# Shaping a minibinder against a PadR-domain protein

A tryptophan stands in the middle of our site, its broad ring offering both a greasy surface and a hydrogen-bond donor. It belongs to the target, a transcription regulator PadR N-terminal domain-containing protein from Sphingomonadaceae.

Here is the target: MLKLDRVNGKEMNDLTDLEGATLAEVARRGTATTYVIANTFAESPSEYWSGSAGAVYPLVRRLTERGYLEAHAASTGKRQRSDYSITPAGRAALTRWLLDADRAAGMGFDPLRTRLLYLDLVSPTEVATLLTEVAKRSERADAPPIFADRPAALCIHRSWWEARRFWLQLISKKPQK

And here is our starting binder, 66 residues long: SADEIEAELRKLNKKQKRVFKALKKEVAKGGAADPDKVDMLMEELADVMRKMGHLFDELERVLRAQ

Co-folded model of the target and the binder:
Amino acid sequence: MLKLDRVNGKEMNDLTDLEGATLAEVARRGTATTYVIANTFAESPSEYWSGSAGAVYPLVRRLTERGYLEAHAASTGKRQRSDYSITPAGRAALTRWLLDADRAAGMGFDPLRTRLLYLDLVSPTEVATLLTEVAKRSERADAPPIFADRPAALCIHRSWWEARRFWLQLISKKPQK
Amino acid sequence: SADEIEAELRKLNKKQKRVFKALKKEVAKGGAADPDKVDMLMEELADVMRKMGHLFDELERVLRAQ
């Protein structure tokens, strides 16, 4: 099972994909307000990210409480707001999330696509290792044995992996836009 | 039910195959490919694959409960 199980306890110590993307946006910018992050997600073409923009405010608060973000008071002439920067603990958590090949290779919500947006935040060697590990998992992706009596599900499962392997190759070799 | 999940997978697979075929055709143009069209098709493919991935997980869960 590649999906994260909420009752398994690992959710408490691991970043969700939304938390990972939030830390990555802050890290990329150096500092960011919650408004800038929420607006970035609201403008995303992905339905998951654009539908999650309203969750960004409580999520930034939780990341700050966990010690992954640091708030800096800022005053613009119009109103008071906080700029956030990533802490060393936050950067370590972000790196672990970015390079988690098991989650990146999962079939669930855009786990690979989300990470690909932010691979400039890790070294080229780490990127190459991640993509190799994802490709290995994609080549070994057999249908669950429980689908044995469902030939349509087996066929669709194989079609899904064929499309994903092609999509991954394009992402890995995509030139600059 | 498992049958209902599989029916939805069949619908999404029809879309996946259409988008995948269009993507492969555009990429095959090489230097003549329109990069904005490739990006659009890759995004569309990713969205349908995401939905199908969730349904595969749901199908497995339902079948294990039987």
């Amino acid at each position: 099972m590649l999906k994260l199980d909420r009752v398994n306890g690992k959710e408490m110590n691991d970043l969700t994909d939304l938390e990972g993307a939030t830390l990555a946006e802050v890290a990329r910018r150096g500092t960011a307000t919650t408004y800038v992050i929420a607006n970035t997600f609201a403008e995303s073409p992905s339905e998951y990210w654009s539908g999650s923009a309203g969750a960004v405010y409580p999520l930034v608060r939780r990341l700050t409480e966990r010690g992954y973000l640091e708030a800096h008071a800022a005053s613009t002439g119009k109103r008071q707001r906080s700029d956030y920067s990533i802490t060393p603990a936050g950067r370590a958590a972000l790196t672990r999330w970015l390079l988690d090949a098991d989650r990146a290779a999962g079939m669930g919500f855009d786990p690979l696509r989300t990470r690909l947006l932010y691979l400039d935040l890790v070294s080229p060697t780490e990127v190459a290792t991640l993509l190799t590990e994802v490709a290995k998992r994609s080549e070994r992706a057999d249908a669950p044995p429980i689908f044995a009596d469902r030939p349509a599900a087996l066929c669709i499962h194989r079609s899904w992996w064929e499309a994903r392997r092609f999509w991954l190759q394009l992402i890995s070799k995509k030139p600059q836009k | 039910s498992a049958d209902e999940i599989e029916a939805e997978l069949r619908k999404l697979n029809k879309k996946q195959k259409r988008v995948f075929k269009a993507l492969k055709k555009e990429v095959a143009k090489g230097g003549a490919a329109d990069p904005d069209k490739v990006d659009m098709l890759m995004e569309e493919l990713a969205d349908v694959m995401r939905k199908m991935g969730h349904l595969f997980d749901e199908l497995e869960r339902v079948l294990r409960a039987q």

That tryptophan is Trp160, and the binder lays two helices across the surface around it. Every structure here is computed, and every gain, loss or tie is an estimate rather than a measurement. We compare each variant with the working design, the best so far.

## The Phe166 flank and the Gly108 loop

We begin with F20I and D57Q. Phe20, on the binder's first helix, rests against the target's Glu162, Ala163 and Phe166, while Asp57, on the second, has no steady partner. If these swaps are made, the binder is predicted to bind about equally well. Ile20 keeps Ala163 and Phe166, and Gln57 just grazes the target's Met107. A ring seems optional at position 20.

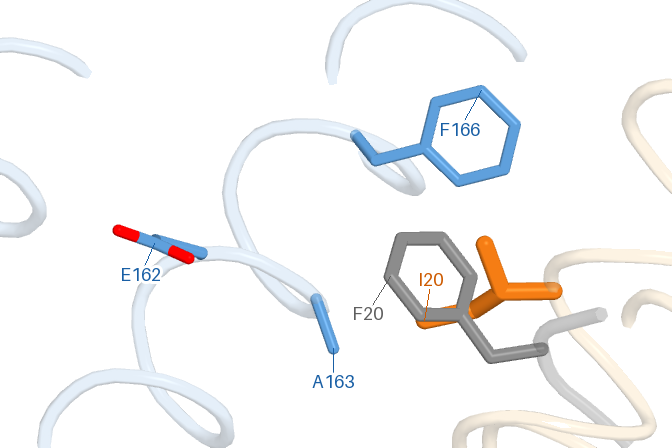
F20I beside the target's Glu162, Ala163 and Phe166, with the old side chain gray, the new one orange and target residues blue. Throughout, dashed lines are the polar contacts of just the one model drawn; the text goes by what most predictions agree on, which may be fewer bonds.

Next come K17A and H54Y. The binder's Lys17 only brushes the target's Ser159, whereas His54 lies against Gly108 and Phe109 and hydrogen-bonds to the Phe109 backbone. The binder ends up with about the same predicted binding. Neither new residue holds a steady contact, so the histidine's grip appears dispensable.

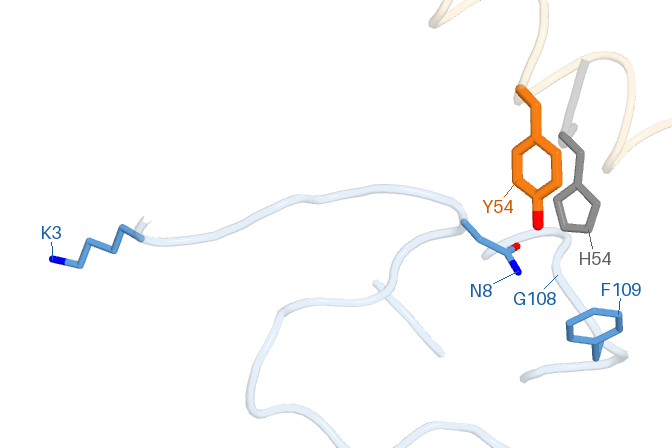
H54Y near the target's Gly108 and Phe109.

K51Y and D57W replace two second-helix residues that have no lasting target contact. The binder bearing them is expected to stick as well as the working design. Tyr51 finds no partner, and Trp57 settles against the target's Gly108, apparently too small a purchase to matter.

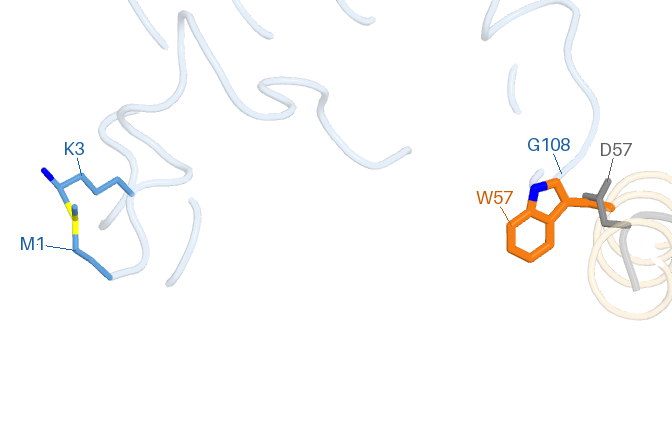
D57W beside the target's Gly108.

Now take F20L with E60V. Phe20 touches the flank we have just seen, and the binder's Glu60 lies against the target's Pro144 and Phe147. Computationally, this variant binds comparably to the working design. Leu20 behaves like the isoleucine, and Val60 adds the target's Ile146, a nonpolar match with no evident payoff. We still hold the starting sequence.

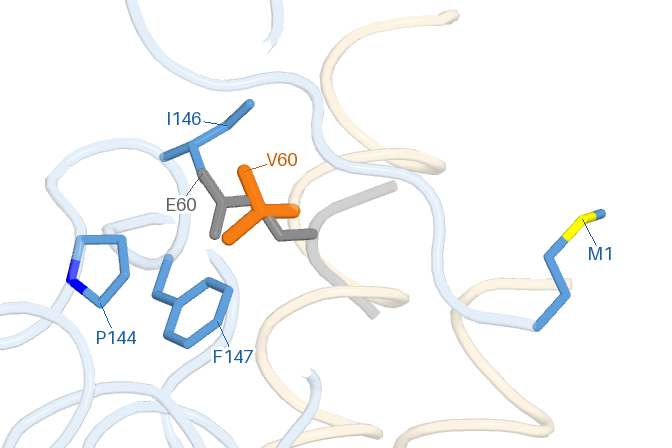
E60V with the target's Pro144, Ile146 and Phe147.

## Around Trp160

M49V and L59W both alter the second helix. Met49 spans the target's Trp160, Ala163, Arg164 and Trp167, and Leu59 touches Phe147. If we make these swaps, predicted binding is worse. Val49 no longer reaches Ala163 or Trp167. Trp59 adds the target's Ala153, but the binder's Asp3 and Glu6 lose their salt bridges to Arg150. The short valine may underfill its space, or the tryptophan may push the helices out of place.

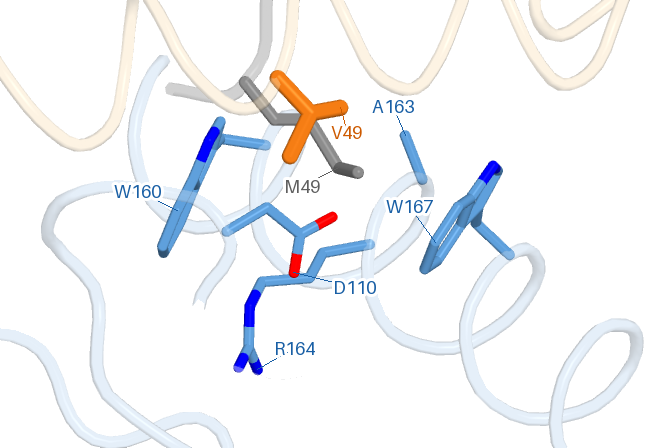
M49V among the target's Trp160, Ala163, Arg164 and Trp167.

Consider Q16W and F56N. The binder's Gln16 touches the target's Ala163, and Phe56 nestles among Met107, Phe147, Ile156, His157 and Trp160. With this pair, the binder ends up binding far worse in the prediction. Trp16 adds the target's Ser159, while Asn56 keeps only Phe147 and a new hydrogen bond to His157. A small amide probably cannot replace a ring in this largely hydrophobic pocket, though Trp16 may share the blame.

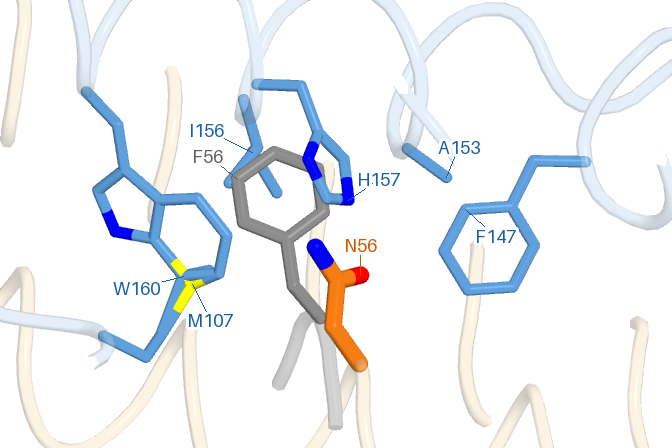
F56N in the pocket of the target's Met107, Phe147, Ile156, His157 and Trp160.

## Arg113, Trp167 and the Arg150 edge

In N13D and A46E, the binder's Asn13 starts against the target's Ile156, and Ala46 against Arg113 and Trp167. The binder bearing both acids should, by calculation, stick as well as the working design. Asp13 keeps its contact. Glu46 gains a salt bridge to Arg113 and a hydrogen bond to its backbone, but also approaches the target's Asp110, so attraction and repulsion may cancel.

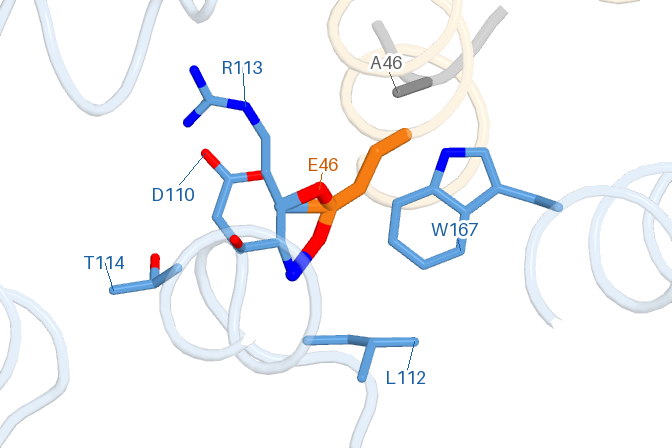
A46E near the target's Asp110, Arg113 and Trp167.

L9M and L45V change one leucine on each binder helix. Leu9 touches the target's Ile156, and Leu45 touches Ala163 and Trp167. Computed binding is comparable to the working design's. Met9 adds the target's Ala153, and Val45 gives up Ala163. Modest nonpolar replacements seem to fit here.

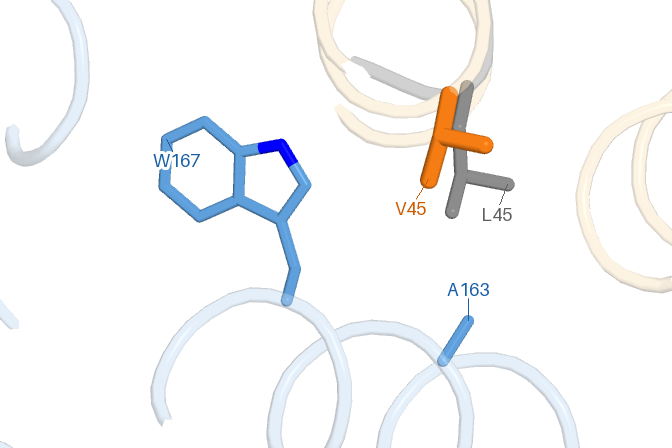
L45V beside the target's Ala163 and Trp167.

With E43W and E60M, we replace a glutamate that forms a salt bridge with the target's Arg113 and one that rests against Pro144 and Phe147. If both go, the binder is expected to bind equally well. Trp43 lies along the target's Pro45, Ser46 and Arg113, perhaps repaying the lost bridge with surface contact. Met60 reaches Ile146, as valine did.

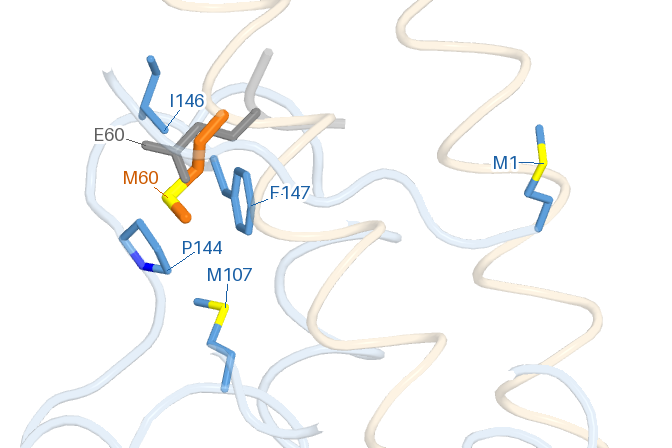
E60M with the target's Pro144, Ile146 and Phe147.

E6K and V27A sit at opposite ends of the first helix. Glu6 pairs with the target's Arg150 and touches Ala152, while Val27 meets Phe166 and Leu170. This binder ends up with far worse predicted binding. Lys6 puts a positive charge beside Arg150, the binder's Asp3 loses its bridge too, and Ala27 holds no steady contact. Repulsion is a plausible cause, but we cannot separate it from the lost packing.

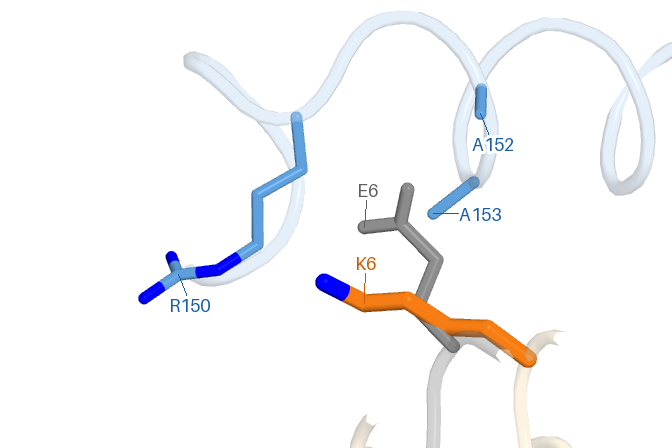
E6K near the target's Arg150 and Ala152.

Then we have L23F and A46K. The binder's Leu23 touches the target's Phe166 and Leu170, and Ala46 faces Arg113 and Trp167. The variant is modelled as sticking as well as the working design, still our starting sequence. Phe23 adds Trp167, and Lys46 adds Phe109 while bringing its charge close to Arg113. Position 46 has now tolerated either charge, perhaps because long, flexible side chains can adjust.

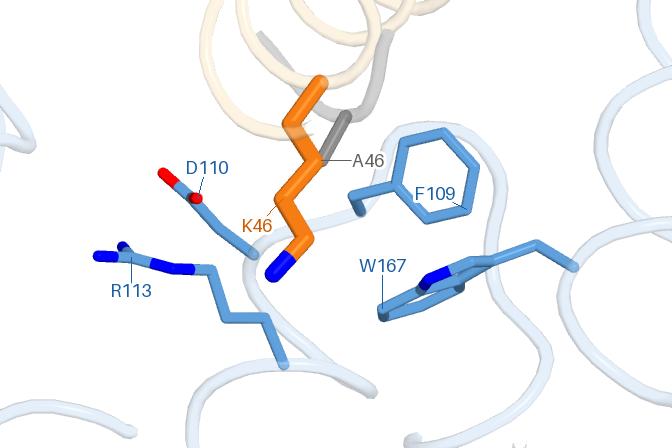
A46K among the target's Phe109, Arg113 and Trp167.

## Between Trp160 and Arg164

M49Q and D57E revisit the second helix. Met49 lies among the target's Trp160, Ala163, Arg164 and Trp167, with its backbone hydrogen-bonded to Trp160, and Asp57 has no steady partner. Computationally, the variant binds better than the working design, and it takes that role. Gln49 keeps the backbone bond and, though it leaves Ala163 and Trp167, hydrogen-bonds to Arg164 and the Trp160 backbone. Glu57 reaches the backbone of the target's Gly108. These polar anchors probably help, but neither swap is tested alone.

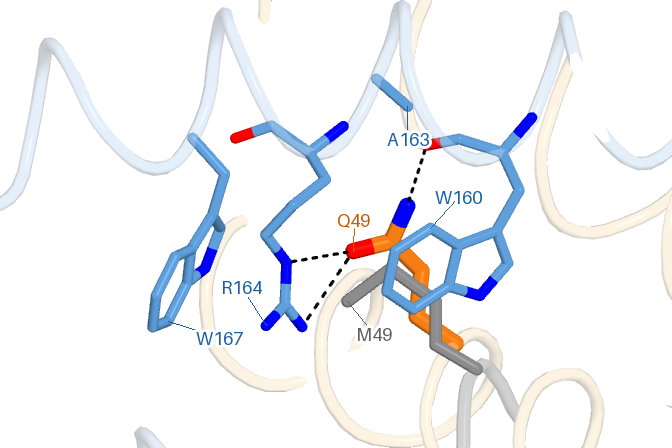
M49Q among the target's Trp160, Ala163, Arg164 and Trp167.

From there we try D39E and Q49M. The binder's Asp39 has a salt bridge with the target's Lys174, and Gln49 has the bonds just described. If these swaps are made, the binder is predicted to bind worse, so we keep neither. Glu39 hardly reaches Lys174, and Met49 recovers its old packing without the amide's hydrogen bonds. That fits a useful role for glutamine, although the faded bridge could also account for the drop.

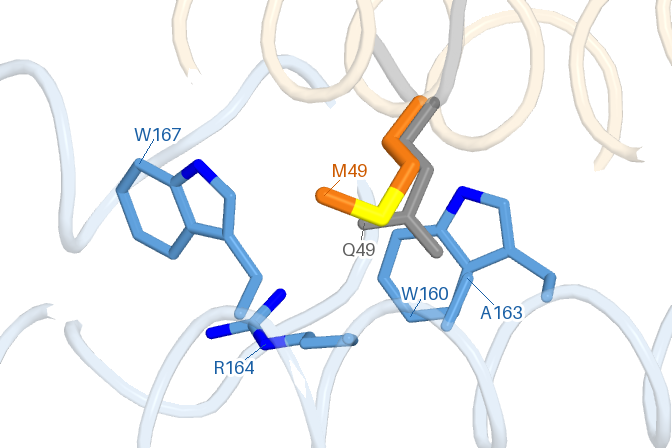
Q49M with the target's Trp160, Ala163, Arg164 and Trp167.

## From Ser46 across to Trp167

Now for E43D and R50E. In the working design, Glu43 makes only glancing contact with the target's Arg113, and Arg50 lies against Phe109 and Asp110. The binder ends up binding better in the prediction, and both swaps go forward. Asp43 forms a salt bridge with Arg113. Glu50 keeps the old contacts and hydrogen-bonds to the target's Ser46, while the binder's Gly53 gains a backbone-to-backbone bond with Gly108. Removing a positive charge near Arg113 may help the helix settle.

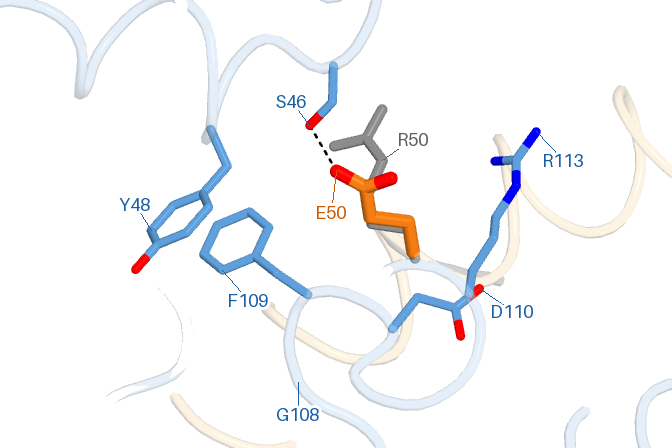
R50E near the target's Ser46, Phe109, Asp110 and Arg113.

E50Q and R64V remove the charges from Glu50, at that same loop, and Arg64, which touches the target's Ile146. The binder bearing them is expected to stick as well as the working design, which stays unchanged. Gln50 keeps the Ser46 bond and adds one to the Phe109 backbone, and Val64 still meets Ile146. Hydrogen bonding may therefore matter more than negative charge at position 50.

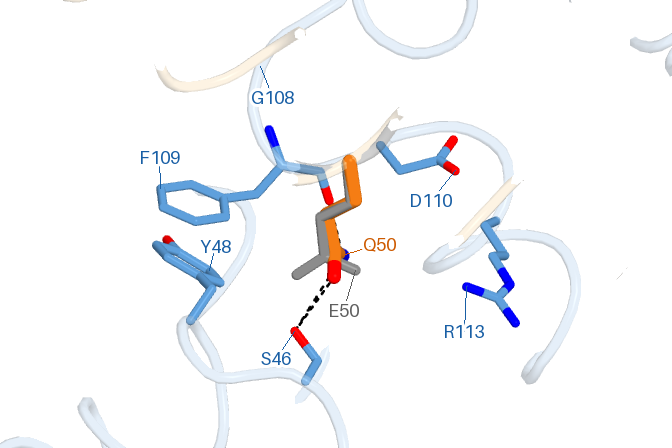
E50Q near the target's Ser46, Phe109 and Asp110.

L9Y and L45W return us to the binder leucines that touch the target's Ile156 and its Ala163 and Trp167, respectively. Computed binding is far worse than the working design's. Tyr9 adds Ala153 and Trp45 adds Arg164, yet the binder's Glu6, Gln16 and Leu23 slip off Ala152, Ala163 and Phe166. Since methionine and valine were tolerated, one or both rings probably wedge the first helix away.

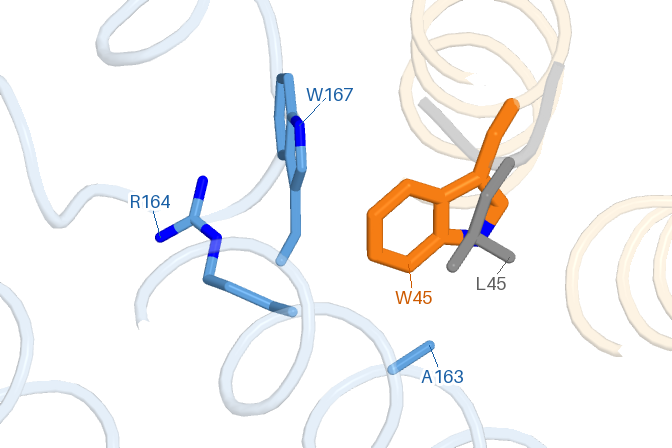
L45W against the target's Ala163, Arg164 and Trp167.

## What the target asks for

The best design carries E43D, M49Q, R50E and D57E. It is predicted to bind far better than the start, and its interface is modelled with confidence.

Its sequence is: SADEIEAELRKLNKKQKRVFKALKKEVAKGGAADPDKVDMLMDELADVQEKMGHLFEELERVLRAQ

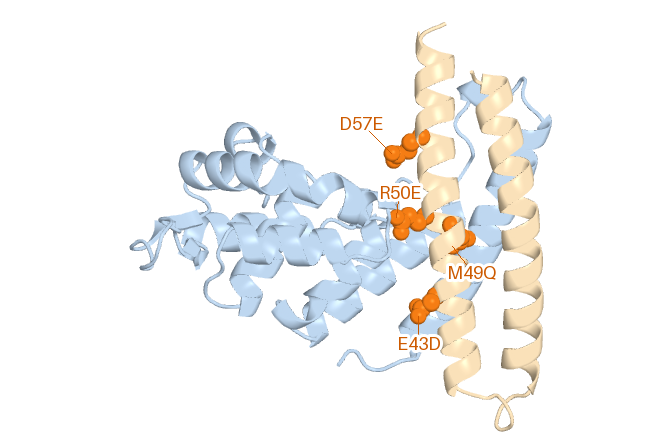
The final complex, with the target pale blue, the binder pale orange and side chains changed from the start as orange spheres.

The predictions favor a hydrophobic core, with the binder's Phe56 in the pocket beside the target's Trp160, and Phe20, Leu23, Val27, Met42 and Leu45 along the helix bearing Phe166, Trp167 and Leu170. They favor binder acids facing the target's positive charges: Asp3 and Glu6 at Arg150, Asp39 at Lys174, and Asp43 and Asp47 at Arg113. They also favor hydrogen-bonding side chains, with glutamine at binder position 49 and glutamate or glutamine at 50. Glu57 comes with the gains, though its bond to Gly108 is absent from the final model.

Binder positions 20, 46, 54 and 60 look forgiving. Because every swap came paired, the warnings are inferences: avoid a small polar residue at 56, a positive charge at 6, trimming 27 or 49 to a short nonpolar side chain, and bulky rings at 9, 45 or 59.